# Side-chain replacements in a nanobody designed against a FabZ family protein

The target is a 3-hydroxyacyl-ACP dehydratase FabZ family protein from Burkholderiales.

Target sequence: MNFDAAHILHVMPQRYPMLLIDRFEALPDPERGLAFKNITLNEPCYQHVQGTPVADEMLAYPLALLLESFGQGVGLLLSQQGFLAQTQEQWAVVFGEFIGVEVKGGAYPGDRLRHEIKLDLVSATMAVASGETRVGERSIVSYRSVKVFRVPHATLVRELSDA

Starting nanobody, numbered sequentially rather than by an antibody scheme: QVQLQESGGGLVQPGGSLRLSCAASGSDLNINLAGWYRQPPGKQREWVATILADGSTAYADSVKGRFAISRDNAKNTVYLQMNDLKPEDTAVYYCNAVIGGVMSWGQGTQVTVSS

Every structure and every change in binding described here comes from computation, not measurement.

## 1. Asn30 to Gly

As long as it carries Asn30 to Gly in CDR1, the binder is predicted to track the starting design closely. Neither Asn nor Gly makes a lasting contact with the target, so removing the amide side chain probably costs the interface nothing. The starting design remains the best design so far.

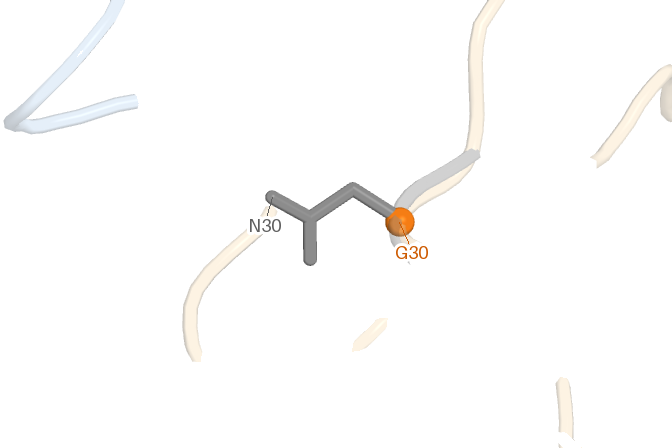
Asn30 to Gly, with no target residue near enough to draw; close-ups show the old side chain in gray, the new one in orange and target residues in blue. The close-ups each come from a single predicted structure, whose polar contacts are dashed; only those that persist from model to model count as bonds in the text.

## 2. Gly101 to Arg

Relative to the best design so far, Gly101 to Arg in CDR3 is predicted to strongly disfavor complex formation. The binder's Gly101 forms a backbone-to-backbone hydrogen bond with target Cys45, and the mutant cannot be placed reliably on the target. Where two backbones meet this closely, a long side chain may be hard to accommodate. Gly stays.

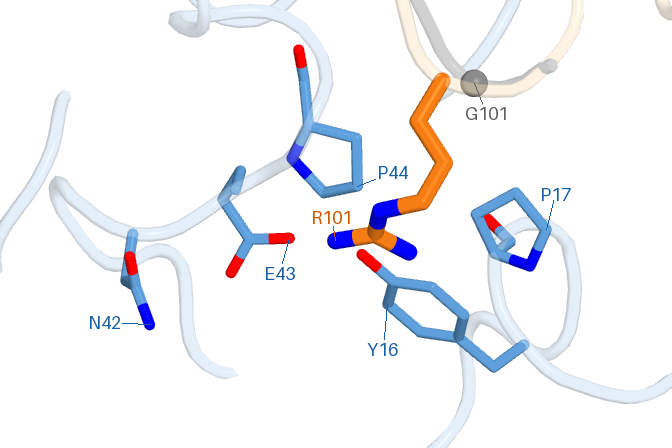
Gly101 to Arg, overlaid on the earlier design's pose, with target Tyr16, Pro17, Asn42, Glu43 and Pro44.

## 3. Gly101 to Leu

The short version for Gly101 to Leu: much worse predicted binding. Again the model finds no convincing arrangement to succeed the one in which Gly bonds to target Cys45. Leu is uncharged, so the shared problem is more plausibly bulk, or the loss of glycine's backbone freedom, than charge. Leu is dropped.

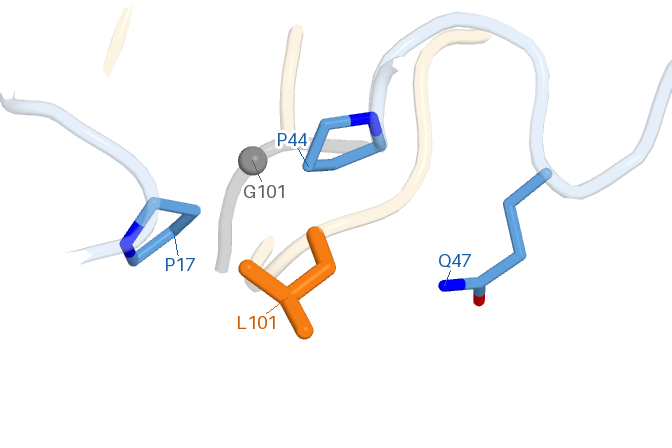
Gly101 to Leu, with target Pro17, Pro44 and Gln47.

## 4. Leu52 to Trp

With Leu52 to Trp in CDR2, the binder is expected to underperform the best design so far by a wide margin. Leu52 rests against target Leu67 and Phe98, a natural match of nonpolar surfaces, whereas the mutant has no dependable placement. Trp is also hydrophobic, but its rigid double ring may be too large for this spot. Leu is retained.

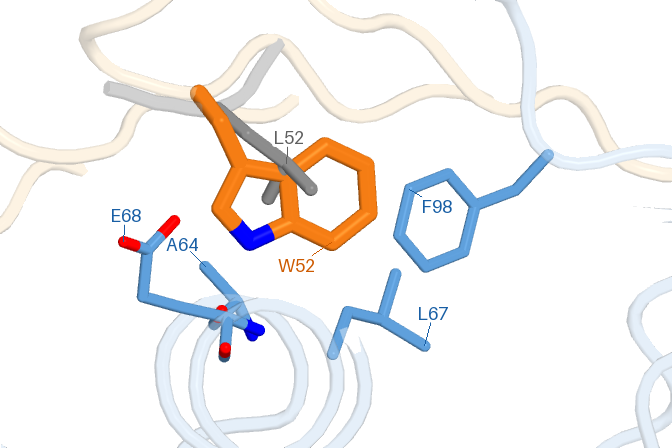
Leu52 to Trp, overlaid on the earlier design's pose, with target Ala64, Leu67, Glu68 and Phe98.

## 5. Thr50 to Asn

In the model, Thr50 to Asn in CDR2 seems to disfavor complex formation relative to the best design so far. Thr50 lies against Ala64 and Leu67 on a target helix, and with Asn the binding geometry becomes uncertain. Thr offers these nonpolar neighbors a methyl group, while Asn brings an amide that may find no hydrogen-bond partner. Thr stays.

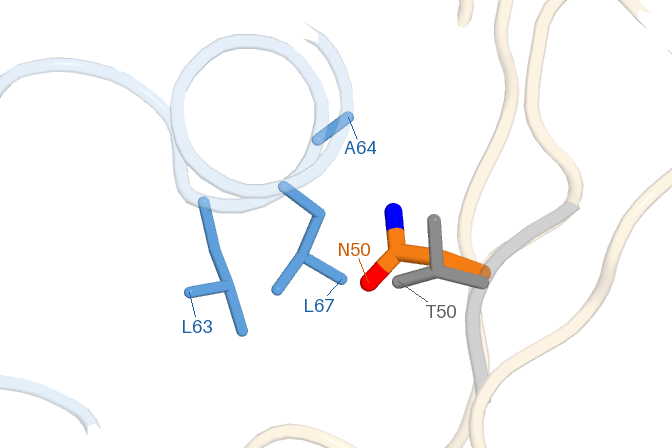
Thr50 to Asn, with target Leu63, Ala64 and Leu67.

## 6. Ser56 to Asp

For Ser56 to Asp in CDR2, the short version is a large predicted loss of binding. Ser56 sits against target Phe95 and Gly96, but the mutant yields no trustworthy complex. A carboxylate is costly to shield from water, and nearby target Glu97 could repel it, so charge is a reasonable suspect. The replacement is discarded.

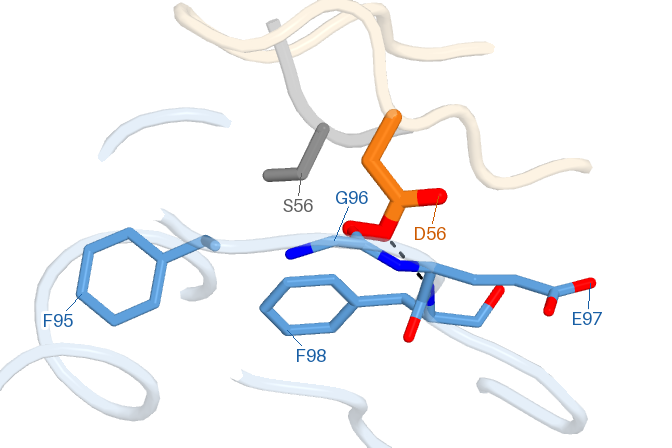
Ser56 to Asp, with target Phe95, Gly96, Glu97 and Phe98.

## 7. Met103 to Glu

As long as Met103 to Glu is included in CDR3, the binder is predicted to far outbind the best design so far. Glu lies against target Pro62 just as Met does, with no new salt bridge. Elsewhere, binder Gln1 now meets target His48, and the backbone of binder Ala53 hydrogen-bonds to target Glu68. The local contact does not explain the gain, though these distant changes suggest a slight reseating of the binder. This mutant becomes the best design so far.

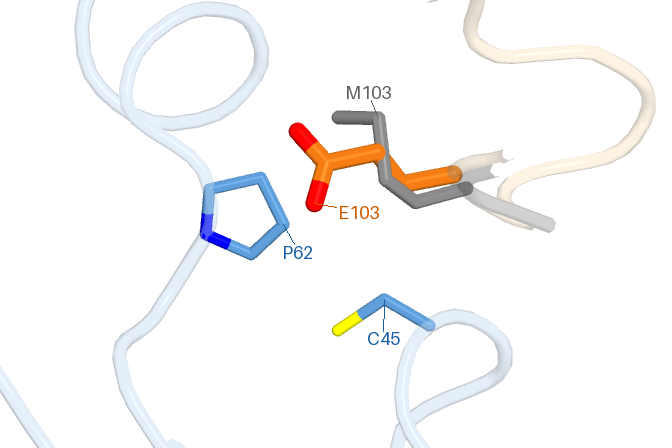
Met103 to Glu, with target Cys45 and Pro62.

## 8. Gly100 to Pro

Relative to the new best design so far, Gly100 to Pro in CDR3 is computed to strongly disfavor complex formation. The binder's Gly100 only grazes target Pro17 and Pro44, yet the mutant has no well-defined place on the target. Proline restricts the backbone and could bend the loop beside binder Gly101's hydrogen bond. Glu103 remains the only change carried forward.

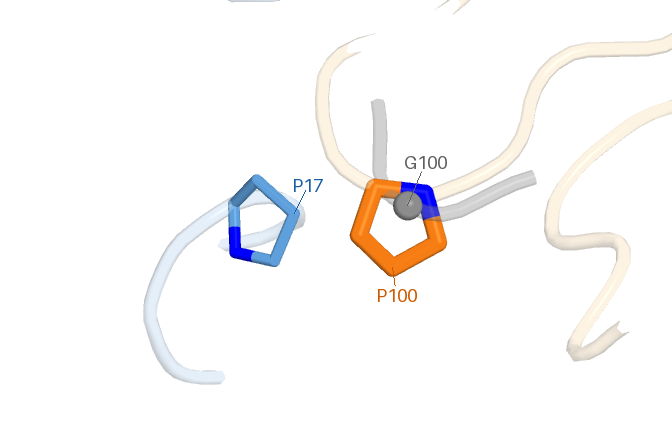
Gly100 to Pro, overlaid on the earlier design's pose, with target Pro17.

## 9. Gly55 to Thr

In short, Gly55 to Thr in CDR2 means much worse predicted binding. Gly55 has no persistent target contact, so contacts cannot explain why the mutant's placement becomes unreliable. Glycine often permits tight turns that a branched residue such as Thr resists, and it may be shaping the loop for its neighbors. Gly is kept.

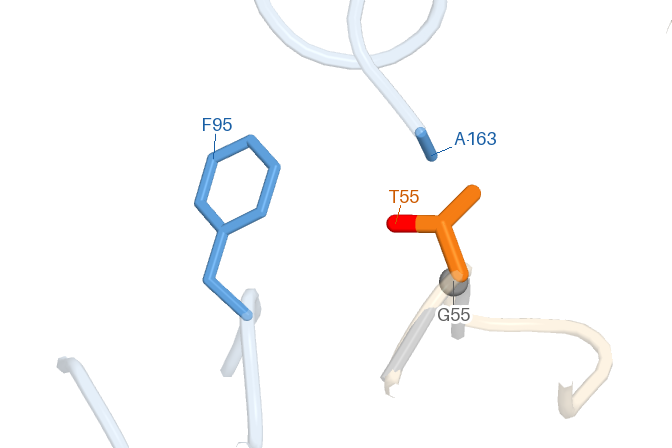
Gly55 to Thr, overlaid on the earlier design's pose, with target Phe95 and Ala163.

## 10. Tyr59 to Ala and Gly100 to Lys

With both Tyr59 to Ala in CDR2 and Gly100 to Lys in CDR3, the binder is expected to fall far short of the best design so far. Beforehand, Tyr59 brushes target Phe98 and binder Gly100 brushes target Pro17 and Pro44; afterward, no credible complex emerges. Losing an aromatic ring or adding a long charged chain could each matter, and this mutant cannot separate them. Neither is kept.

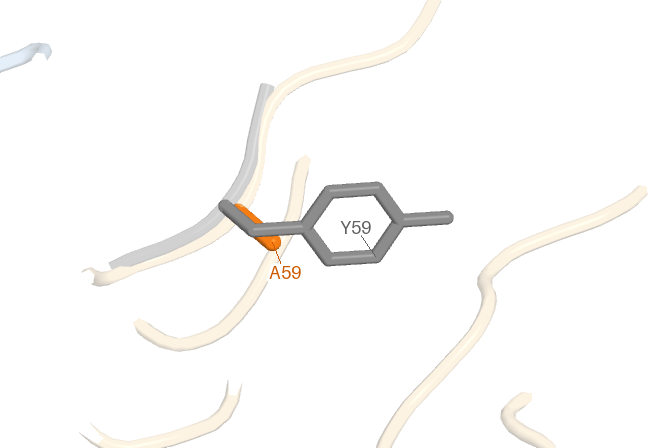
Tyr59 to Ala, overlaid on the earlier design's pose, with no target residue near enough to draw.

## 11. Ala58 to Ser

Compared with the best design so far, Ala58 to Ser in CDR2 is predicted to strongly disfavor complex formation. Ala58 points its methyl group at target Phe98, while the mutant cannot be positioned with any certainty. The added hydroxyl may be poorly satisfied in these nonpolar surroundings, although that is a tentative explanation for so large an effect. Ala stays.

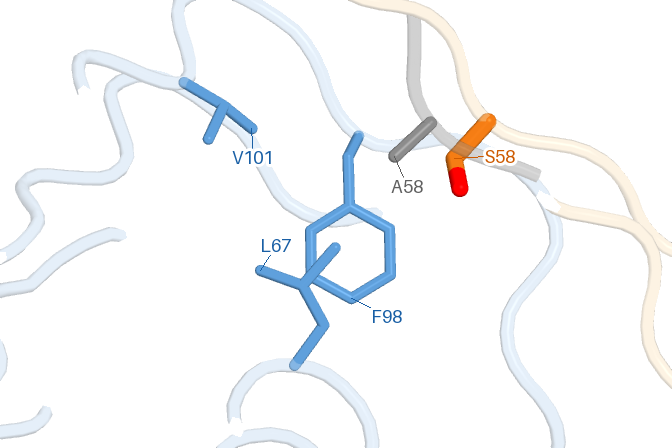
Ala58 to Ser, with target Leu67, Phe98 and Val101.

## 12. Asp54 to Met

The short version for Asp54 to Met in CDR2: binding is predicted to improve. Asp54 hydrogen-bonds to the backbone of target Phe95 in the starting design, but in the best design so far it only skims Val94 and Phe95. Met makes no lasting contact, and binder Ala58 loses its contact with target Phe98, so the contacts do not account for the gain. Removing a charge beside a nonpolar strand may help. The mutant, carrying Met54 and Glu103, becomes the best design so far.

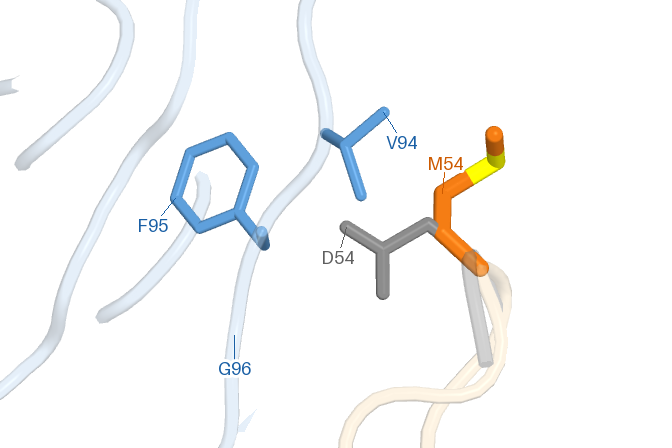
Asp54 to Met, with target Val94, Phe95 and Gly96.

## 13. Ala53 to His

As long as Ala53 to His is present in CDR2, the binder is expected to underperform the best design so far. The backbone hydrogen bond to target Glu68 survives, and binder Met54 gains a contact with target Leu156. Nothing there explains the decline, though the larger ring may fit awkwardly. Ala is retained.

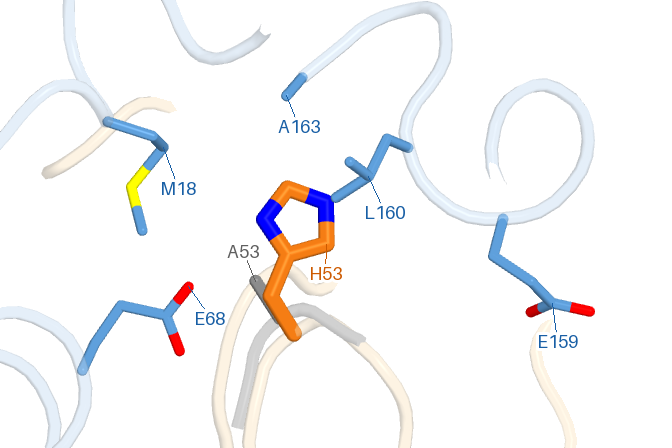
Ala53 to His, with target Met18, Glu68, Glu159, Leu160 and Ala163.

## 14. Tyr59 to Phe and Gly101 to Phe

Relative to the best design so far, Tyr59 to Phe in CDR2 together with Gly101 to Phe in CDR3 is predicted to strongly disfavor complex formation. Tyr59 lies against target Glu97, whereas Phe59 only grazes Glu97 and Phe98. Phe101 keeps the backbone bond to target Cys45 and adds contacts with Pro17, Met18, Pro44 and Leu65.

Elsewhere, binder Leu52 gains target Ala64, binder Ala58 regains target Phe98, and the backbone of binder Gly100 bonds to target Gln47. However, binder Asn32 loses target Met18, and binder Leu33 and Ala53 both lose target Glu68. The new ring may shift the binder, which would fit the earlier results at position 101, but neither replacement is isolated here. New contacts need not add up to a better design, and both replacements are dropped.

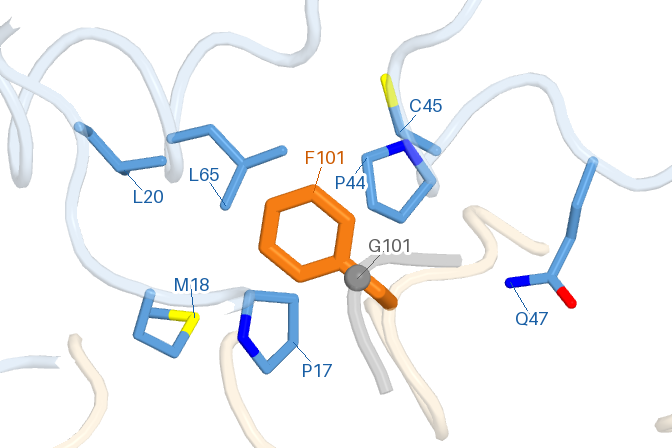
Gly101 to Phe, with target Pro17, Met18, Leu20, Pro44, Cys45, Gln47 and Leu65.

## 15. Ser56 to Ala

For Ser56 to Ala, the short version is little or no predicted change in binding. In the best design so far, Ser56 touches target Phe95 and Phe98, and Ala does the same. The hydroxyl therefore seems dispensable, suggesting that the earlier Asp mutant suffered from what it added. Ser stays for now.

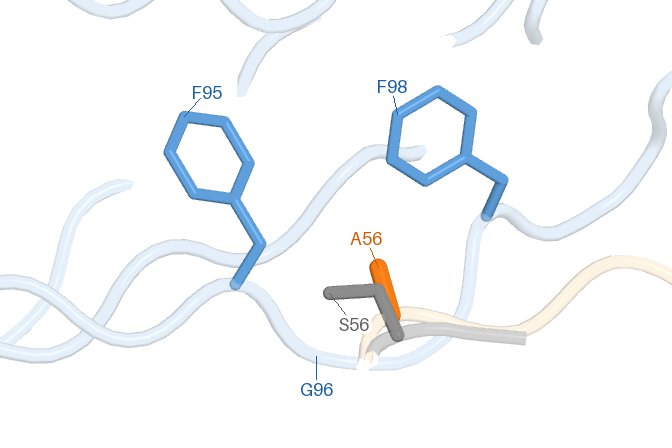
Ser56 to Ala, with target Phe95, Gly96 and Phe98.

## 16. Ser56 to Asn and Val102 to Leu

With Ser56 to Asn in CDR2 and Val102 to Leu in CDR3, the binder is predicted to outbind the best design so far. Where Ser touches target Phe95 and Phe98, Asn lies against Phe95 and Gly96 and hydrogen-bonds to the Gly96 backbone. Its amide is about the size of Asp's carboxylate but is neutral and can donate a hydrogen bond. The longer Leu keeps Val's contact with target Gln47 and also reaches His48. Either could supply the gain, and both join Met54 and Glu103 in the best design so far.

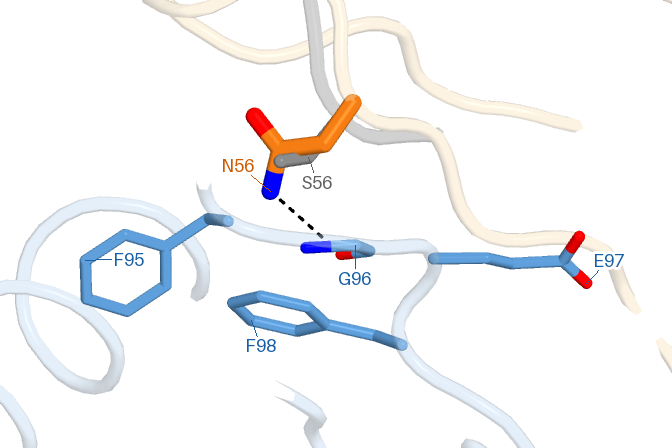
Ser56 to Asn, with target Phe95, Gly96, Glu97 and Phe98.

## 17. Leu33 to Arg and Asn56 to Ser

Relative to the best design so far, Leu33 to Arg in CDR1 combined with Asn56 to Ser in CDR2 is computed to strongly disfavor complex formation. Leu33 nestles among target Met18, Ala64, Leu65 and Glu68, and Asn56 bonds to target Gly96; the mutant has no reliable placement. Since earlier designs tolerate Ser56, a charged Arg in a largely nonpolar patch is the likelier cause, though it is not tested alone. Neither replacement is kept.

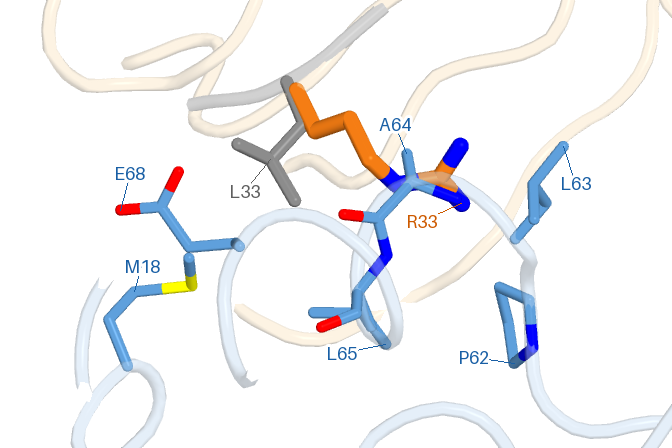
Leu33 to Arg, overlaid on the earlier design's pose, with target Met18, Pro62, Leu63, Ala64, Leu65 and Glu68.

## The final design and what this target wants

The best design overall is mutant 16, which carries Asp54 to Met, Ser56 to Asn, Val102 to Leu and Met103 to Glu. It is predicted to bind far better than the starting design, and its interface is modelled with confidence.

Final sequence: QVQLQESGGGLVQPGGSLRLSCAASGSDLNINLAGWYRQPPGKQREWVATILAMGNTAYADSVKGRFAISRDNAKNTVYLQMNDLKPEDTAVYYCNAVIGGLESWGQGTQVTVSS

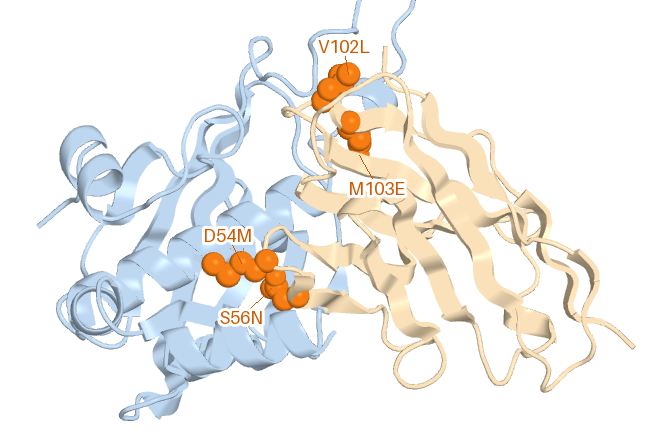
The whole final complex, with the target in pale blue, the binder in pale orange and side chains that differ from the start as orange spheres.

The predictions favor a compact, mostly nonpolar center. Binder Leu33, Thr50, Leu52 and Val98 cover the target helix around Ala64, Leu65 and Leu67, with binder Asn32 and Leu33 against target Met18. The binder's framework Trp47, never varied, meets target Leu63, Val101 and Val103.

Backbone hydrogen bonds surround this center, joining binder Thr57 to target Phe98, binder Gly101 to target Cys45, and binder Ala53 to target Glu68. Binder Tyr59 lies against target Glu97, which forms a salt bridge with binder Lys64.

Along target Val94 to Gly96, the predictions favor neutral side chains: Met54, which touches Val94 and Phe95 in the final model, and Ser, Ala or Asn at binder position 56. In CDR3 they favor Glu103 beside target Pro62 and, as part of a pair with Asn56, Leu102 against target Gln47 and His48.

They favor keeping the binder's glycines at 55, 100 and 101 and its alanines at 53 and 58. The things to avoid are a bulky ring at binder position 52, added polarity at 50 or 58, negative charge at 54 or 56 and, less certainly, Arg at 33.